Interviewer: The target is a DUF4373 domain-containing protein from Pseudomonadota, possibly a single domain of it: MDEYNKNRKDIHILNGKLFYNIEIFGDYLAQREKYKSHKGLDAVHFYLVCKYGWLPSVARSLSFDDLNFLLAEEMHGWTLPPEAR

The starting binder is an antibody Fv: VH: DVQLQESGPSLVKPSQTLSLTCSVTGDFSPWSQSSWIRKFPGNRLEYMGYVLFRDSRSYNPSLKSRISITRDTSKNQYYLDLNSVTTEDTATYYCANNPKLYWGQGTLVTVSA VL: DIVLTQSPATLSVTPGNSVSLSCRASQSVDQFLHWYQQKSHESPRLLIKYDDERASGIPSRFRGRGRGTRFRLSINSVETEDFGMYFCQQVNDLPMTFGGGTKLEIK

Predicted starting complex, target first:
């Protein structure tokens, strides 16, 4: 595999892992906040709605980069639970 | 906790611009929704609009051509400008929703000649 | 605009009795409905956020219930400090809107 395609492939793999981490962190948030009907990315969105007082559509329109930025401090030191590895 | 305080004139003449300031003390976040709401005589509440991060704004369509909401995060303040006021704009004005749905004390603005 | 219809417009109650206030939305607002109390010459005070979560410092006699288009605020064993105006607010769609209010007064 040439260097160009290797680098391009590695970036897609990294992005997939980062997205997976956000979804699992959403499950953690749902458990921590005791949400009844929210999990995964939906729990991330609901958490941000409650935290900042946004409309739900504002949260749902966030880019992946926005989500990583907003959650960076909260995810500091957090790691995937064993069942998600 | 967050505290909000409205300031500005209590009397404005028709056709003038109503300008109010909301001063925020406590944990002010540029990511929070910064809102203005008014209460008319007779207890009717109207959501006027908000400003968000990256200066994204949304206004009640009934006001869209007359209203501007802006903020200065370095001063922990946000502002309401309402142009071309009439006596029907007489109301108590509140700033709200920063960051845990707190409301300011409100300021009565009367529009009269 | 989503219209919120509160009923009754006025509710007279003897302290110690329980009441239920209604808020109906013209279309679904899911769980995105708040309840406020406003006494004369005061700012609105958040009671219930997102359908059923009590705001900080709100007594347990206040309970919210609902989803979609029908919401109720219950006040068990009304106390004298509970008299005043009650408003619902939907925070699902723009423009955010308020109900017309229910006045809770002493019988």

What does the site look like?

Designer: It is largely hydrophobic, with target F46, V49, V58, F69 and L70 in helices and W54 and L55 in a loop. VH meets the side around W54, and VL the side around F46. Numbering is sequential along each chain, not an antibody scheme, and residues without a VH or VL label are the target's. The structures and binding effects, however plausible, are computed rather than measured.

Interviewer: Taking that design as the reference, does VH Q33L with VL E53R raise binding?

Designer: It does, in the prediction. VH L33 gives up the glutamine's hydrogen bond to the G53 backbone, but keeps the main-chain bond to Y52 and still lies against G53 and W54. In CDR-L2, VL E53 has no lasting contact, whereas the long arginine reaches the rings of Y35 and F46. Either mutation could be responsible. This mutant becomes the reference.

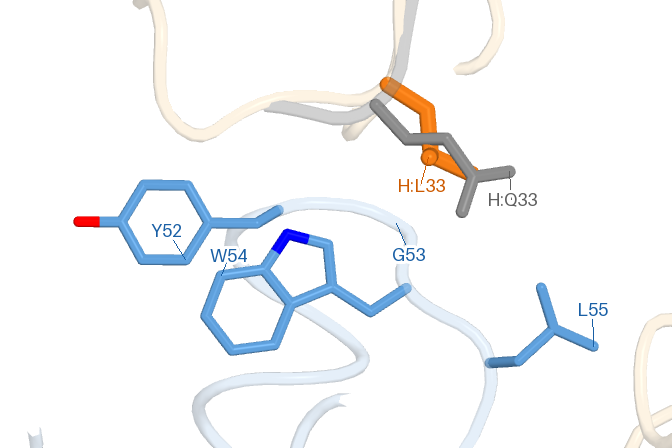
VH Q33L beside target Y52, G53, W54 and L55, with the old side chain gray, the new one orange and the target blue. Dashes in these pictures mark polar contacts in a single prediction; some don't hold up in repeat predictions, and the text doesn't count them.

Interviewer: Does VH W31Y/S32T/L52W bind more tightly or more loosely than the reference?

Designer: More loosely, as modelled. In CDR-H1, VH Y31 still meets Y52, F69 and L70 but loses the tryptophan's packing on W54. VH T32, like the serine, only grazes Y52. VH W52 adds W54 to its V58 contact, while neighbouring VH F53 loses V58. A smaller ring at VH 31 or crowding in CDR-H2 might explain the loss.

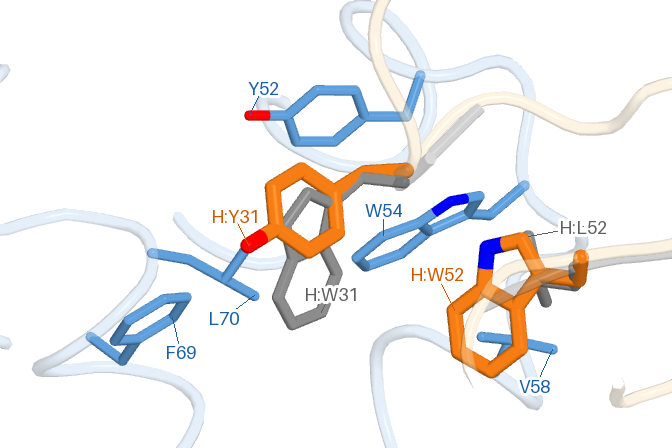
VH W31Y/L52W with target Y52, W54, V58, F69 and L70.

Interviewer: Would VH L33R with VL F32H/V91I bind less well?

Designer: Yes, far less well by prediction, and no reliable pose emerges. In the reference, VH L33 rests on G53 and W54, VL F32 on F46 and P56, and VL V91 just brushes L55 and P56. Adding charge and polarity against those surfaces could be costly, but I cannot separate the mutations.

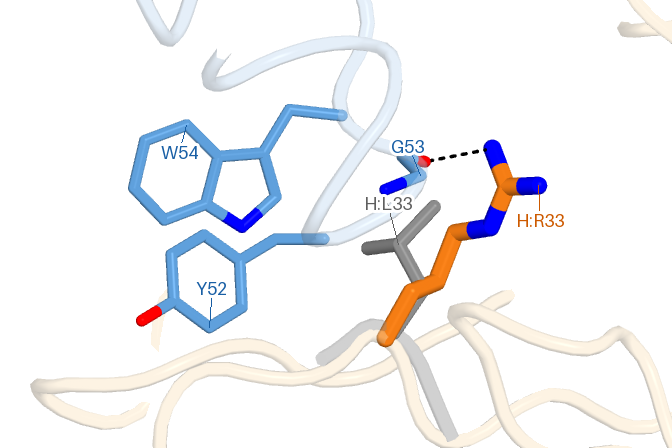
VH L33R with target Y52, G53 and W54.

Interviewer: Does VL R53P/V91I cost us anything?

Designer: Yes, a great deal of predicted binding, again without a trustworthy pose. Proline removes the arginine that reaches Y35 and F46, and may strain the backbone. VL V91I, in CDR-L3, appears in both this mutant and the previous one, so its extra bulk is suspect, though neither isolates it.

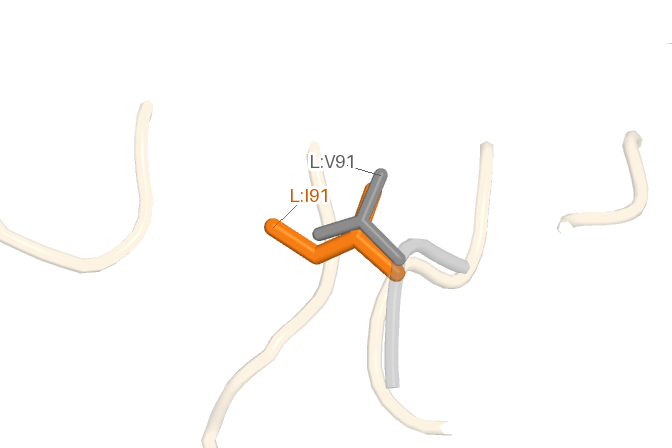
VL V91I overlaid on the reference pose, with no target residue near enough to draw.

Interviewer: Does VH F53L raise binding?

Designer: It doesn't; predicted binding falls. The CDR-H2 phenylalanine covers W54, V58 and L62, while leucine makes no lasting contact. VH L52 also loses V58, although VL F32 picks up V49. Hydrophobicity alone seems insufficient here: the patch probably needs the ring's reach and breadth.

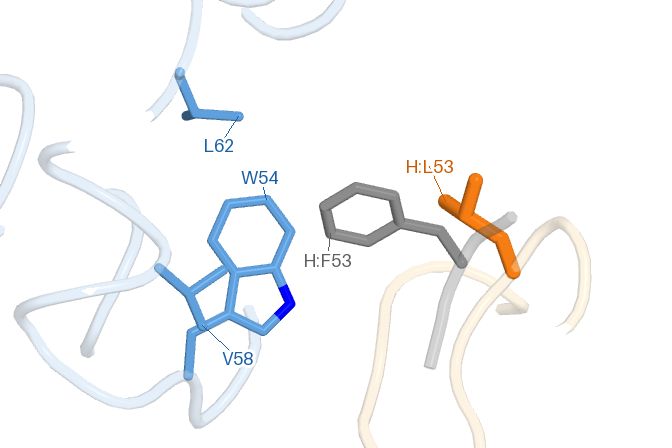
VH F53L with target W54, V58 and L62.

Interviewer: Is VL Q31E a tighter or a looser binder?

Designer: Tighter, according to the prediction. This CDR-L1 residue keeps its hydrogen bond to H38 but loses its packing on F46, and the salt bridge from VL D52 to K36, seen in the starting design, returns. A carboxylate may be a better partner for histidine than an amide is, especially with a lysine in the vicinity. This is the new reference.

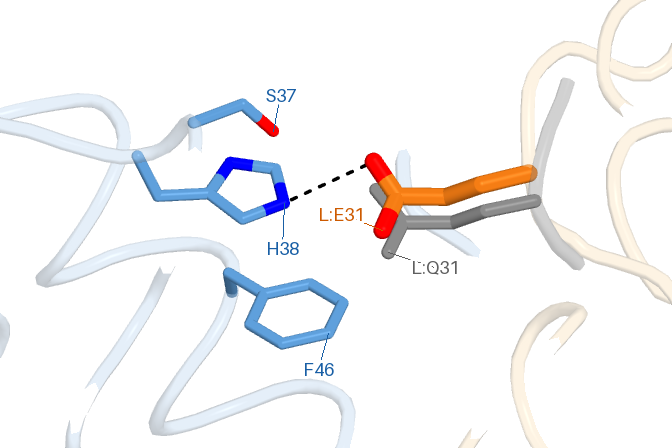
VL Q31E with target S37, H38 and F46.

Interviewer: Would VH W31N bind less well?

Designer: Yes, it is expected to. Asparagine keeps the backbone bond to W54, stays against Y52 and even hydrogen-bonds to it, but cannot reach F69 and L70. VL E31 gains packing on H38 and F46. Those additions apparently cannot replace a large ring covering the hydrophobic patch.

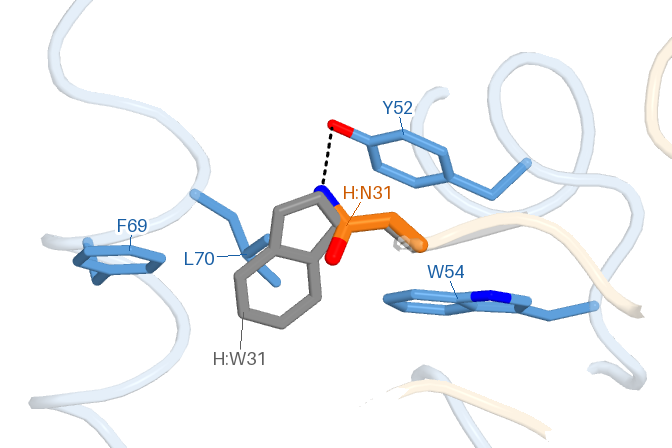
VH W31N with target Y52, W54, F69 and L70.

Interviewer: Is there a cost to VH S29G?

Designer: Yes, computed binding drops. The serine only skims Y52, and glycine loses even that. VL E31 gains F46, but VH L33 loses its main-chain hydrogen bond to Y52. I infer that glycine's flexibility unsettles CDR-H1, so a residue can matter while making little contact itself.

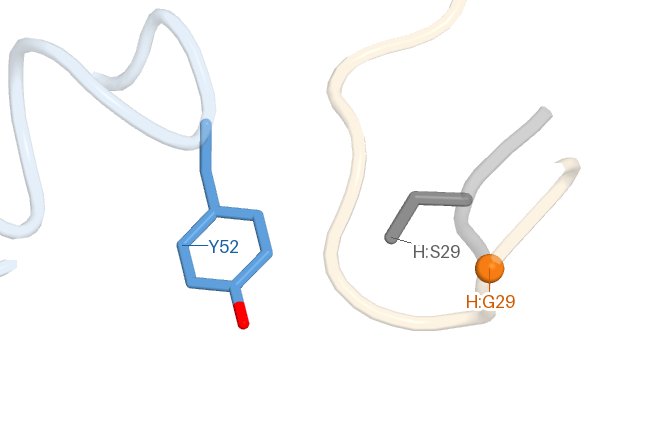
VH S29G with target Y52.

Interviewer: Does VL F32Y improve binding?

Designer: It doesn't; predicted binding is flat. Tyrosine sits on F46 and P56 just as phenylalanine does, and its hydroxyl finds no partner. Elsewhere, VH L52 loses a contact with W54. Either ring seems to serve, and the reference keeps phenylalanine.

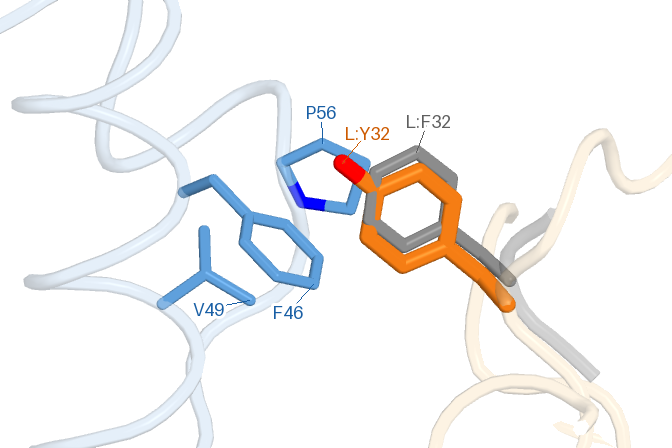
VL F32Y with target F46, V49 and P56.

Interviewer: Does VH L52V/R54F bind more tightly or more loosely?

Designer: More loosely, in the model. VH L52 lies against W54 and V58, whereas the shorter valine only grazes W54. VH F54 forfeits the arginine's salt bridge to D66 and finds nothing in return, and VH F53 slips off W54. Lost packing and lost charge pairing could both contribute.

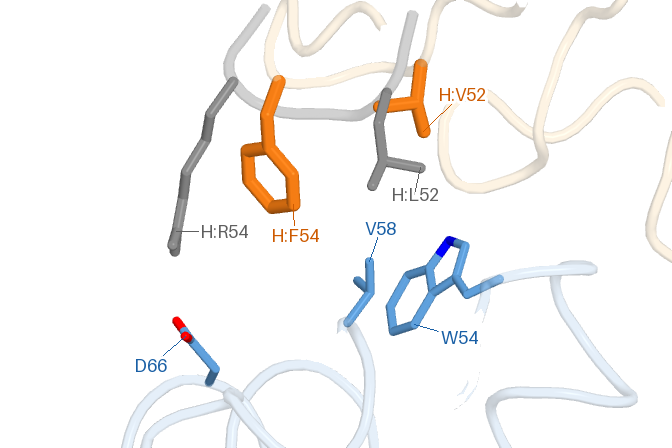
VH L52V/R54F with target W54, V58 and D66.

Interviewer: Would VH S32L/L33M bind less well?

Designer: No, it is predicted to bind about as well. VH L32 settles against Y52, which the serine hardly reaches, and VH M33 reproduces the leucine's main-chain bond and its packing on G53 and W54. VL E31 also gains F46. The added contacts bring no clear benefit, so the reference stays.

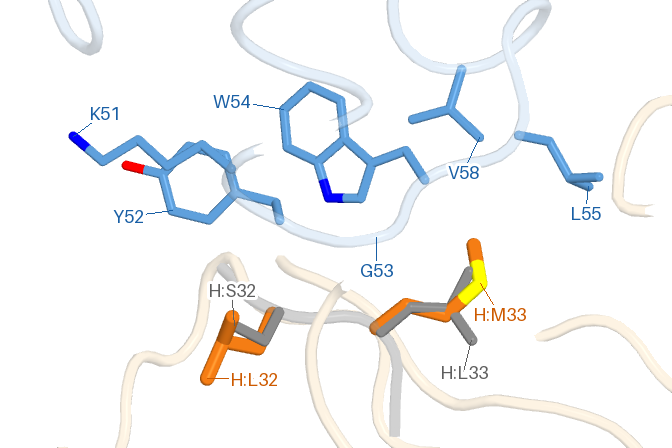
VH S32L/L33M with target K51, Y52, G53, W54, L55 and V58.

Interviewer: Do we lose anything with VH S29G and VL Y50R together?

Designer: Yes, predicted binding falls steeply, and there is no dependable pose. VL Y50 normally lies across F46, V49 and C50 and hydrogen-bonds to the V49 backbone. VH S29G alone does less damage, which points to an added penalty from replacing that well-seated ring with a flexible, charged chain.

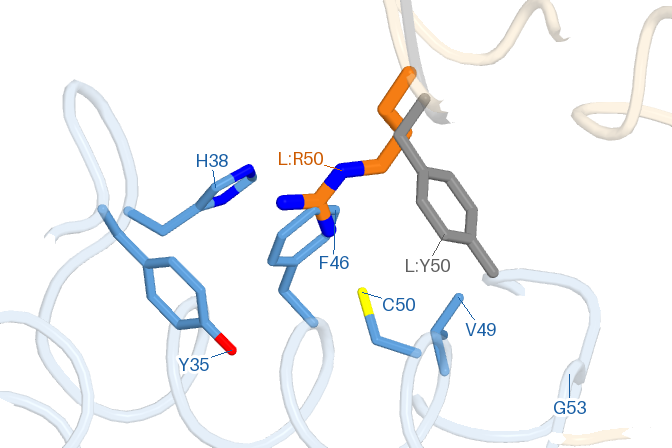
VL Y50R overlaid on the reference pose, with target Y35, H38, F46, V49, C50 and G53.

Interviewer: Does VH N98T/P99G with VL L94N raise binding?

Designer: It does, as computed. In CDR-H3, VH N98 only brushes Y52 and G53, whereas threonine hydrogen-bonds to the G53 backbone. VH G99 extends the proline's light touch on C50 and K51 to Y52 and G53, perhaps letting the loop settle closer. VL N94 keeps the leucine's contact with L55, and VL E31 gains F46. The new bond is a plausible cause, but no mutation is isolated. All three enter the reference.

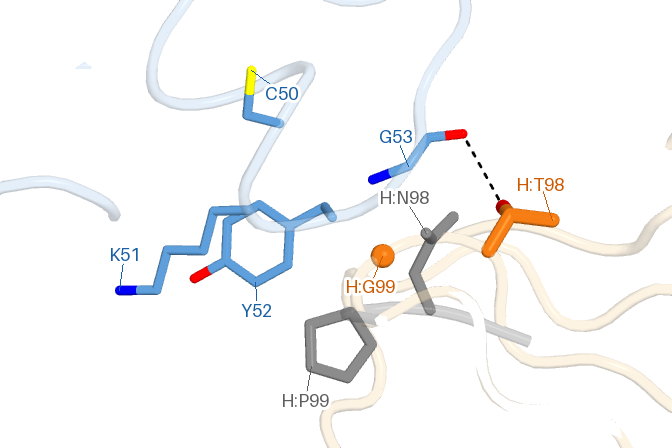
VH N98T/P99G with target C50, K51, Y52 and G53.

Interviewer: Is binding tighter or looser with VL D30E?

Designer: Neither; it is modelled as about the same. The aspartate has no lasting contact, while the longer glutamate forms a salt bridge with R60, and VL F32 gains V49. An exposed ion pair may barely repay the cost of shedding water. The mutation is not kept.

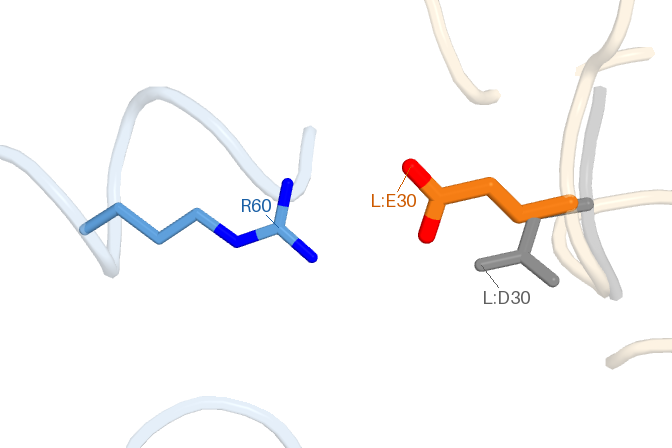
VL D30E with target R60.

Interviewer: Would VL D93E bind less well?

Designer: No, about as well in the prediction. Both acids only skim L55 from CDR-L3, and the extra length finds no partner. The reference keeps aspartate.

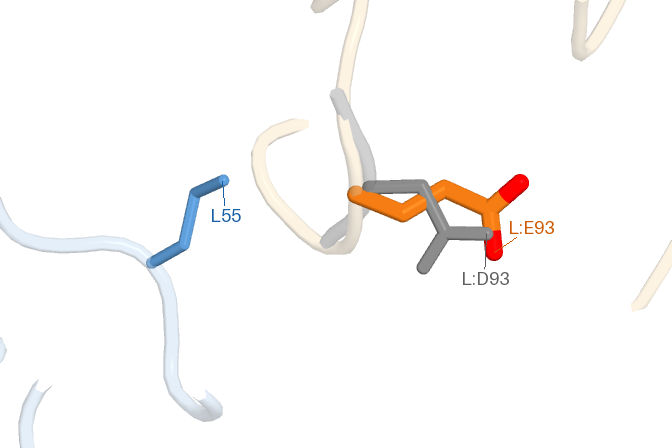
VL D93E with target L55.

Interviewer: Does VL M96Q cost any binding?

Designer: No cost; predicted binding holds. Glutamine is close to methionine in size and leans on L55 in the same way, suggesting that this spot tolerates some polarity. With nothing gained, methionine stays.

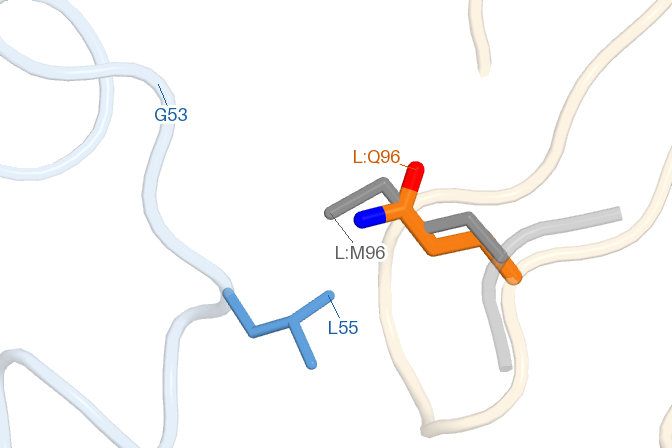
VL M96Q with target G53 and L55.

Interviewer: Does VH L33T/F53I/R54H raise binding?

Designer: It doesn't; it lowers computed binding. VH T33 keeps the main-chain bond to Y52 and trades the leucine's packing for hydrogen bonds to the Y52 and G53 backbone. VH I53 loses W54 and V58, and VH H54 loses the D66 salt bridge. VH L52 also lets go of V58, and VL N94 of L55. This fits the earlier loss on removing the VH F53 ring, though the other mutations may contribute.

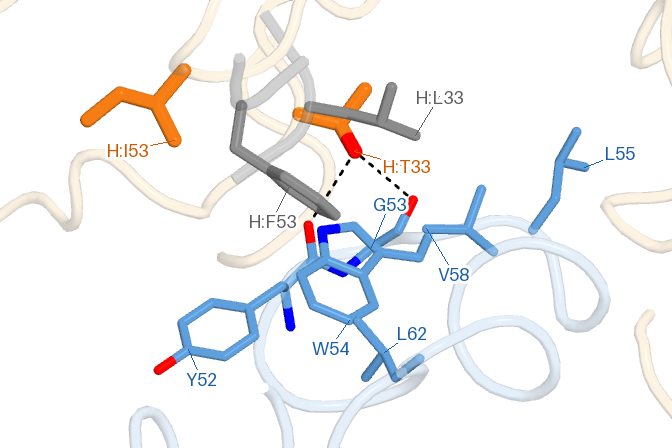
VH L33T/F53I with target Y52, G53, W54, L55, V58 and L62.

Interviewer: Which design comes out best overall?

Designer: The one with VH Q33L/N98T/P99G and VL Q31E/E53R/L94N. It is predicted to bind far better than the start, with a confidently modelled interface: VH: DVQLQESGPSLVKPSQTLSLTCSVTGDFSPWSLSSWIRKFPGNRLEYMGYVLFRDSRSYNPSLKSRISITRDTSKNQYYLDLNSVTTEDTATYYCANTGKLYWGQGTLVTVSA VL: DIVLTQSPATLSVTPGNSVSLSCRASQSVDEFLHWYQQKSHESPRLLIKYDDRRASGIPSRFRGRGRGTRFRLSINSVETEDFGMYFCQQVNDNPMTFGGGTKLEIK

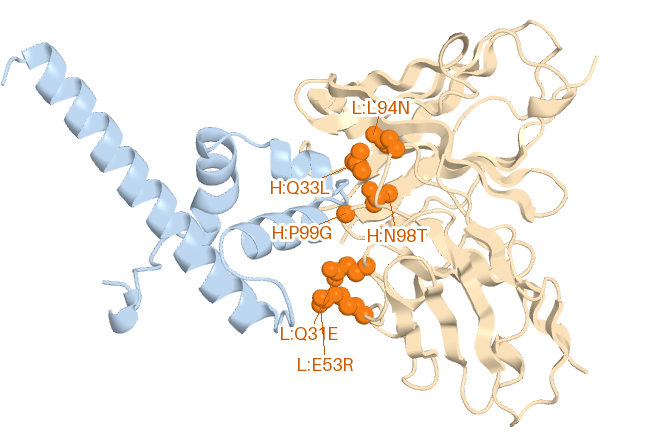
The whole final complex, with the target pale blue, the binder pale orange and side chains that differ from the start as orange spheres.

Interviewer: So what does this target want from a binder?

Designer: The predictions favor aromatic rings on its hydrophobic patches: tryptophan at VH 31 over Y52, W54, F69 and L70, phenylalanine at VH 53 on W54 and V58, tyrosine at VL 50 along F46, V49 and C50, and phenylalanine or tyrosine at VL 32 on F46 and P56. Leucine suits VH 52 and VH 33, where methionine also appears acceptable.

Around that core, they favor hydrogen bonds to the target backbone, from the VH 33 main chain to Y52 and from VH T98 to G53, along with matched polar partners: VL E31 for H38, VL D52 for K36 and VH R54 for D66. VL R53 lies against F46, although it, VH L33, VH T98, VH G99 and VL N94 are supported only as parts of combinations.

They argue against shrinking the rings at VH 31 and VH 53, putting glycine at VH 29 or placing arginine at VL 50. Mutants that contain VL V91I or remove VH R54 also fare poorly, though the blame is shared. Similar-sized swaps near L55 and an extra salt bridge to R60 offer little predicted gain.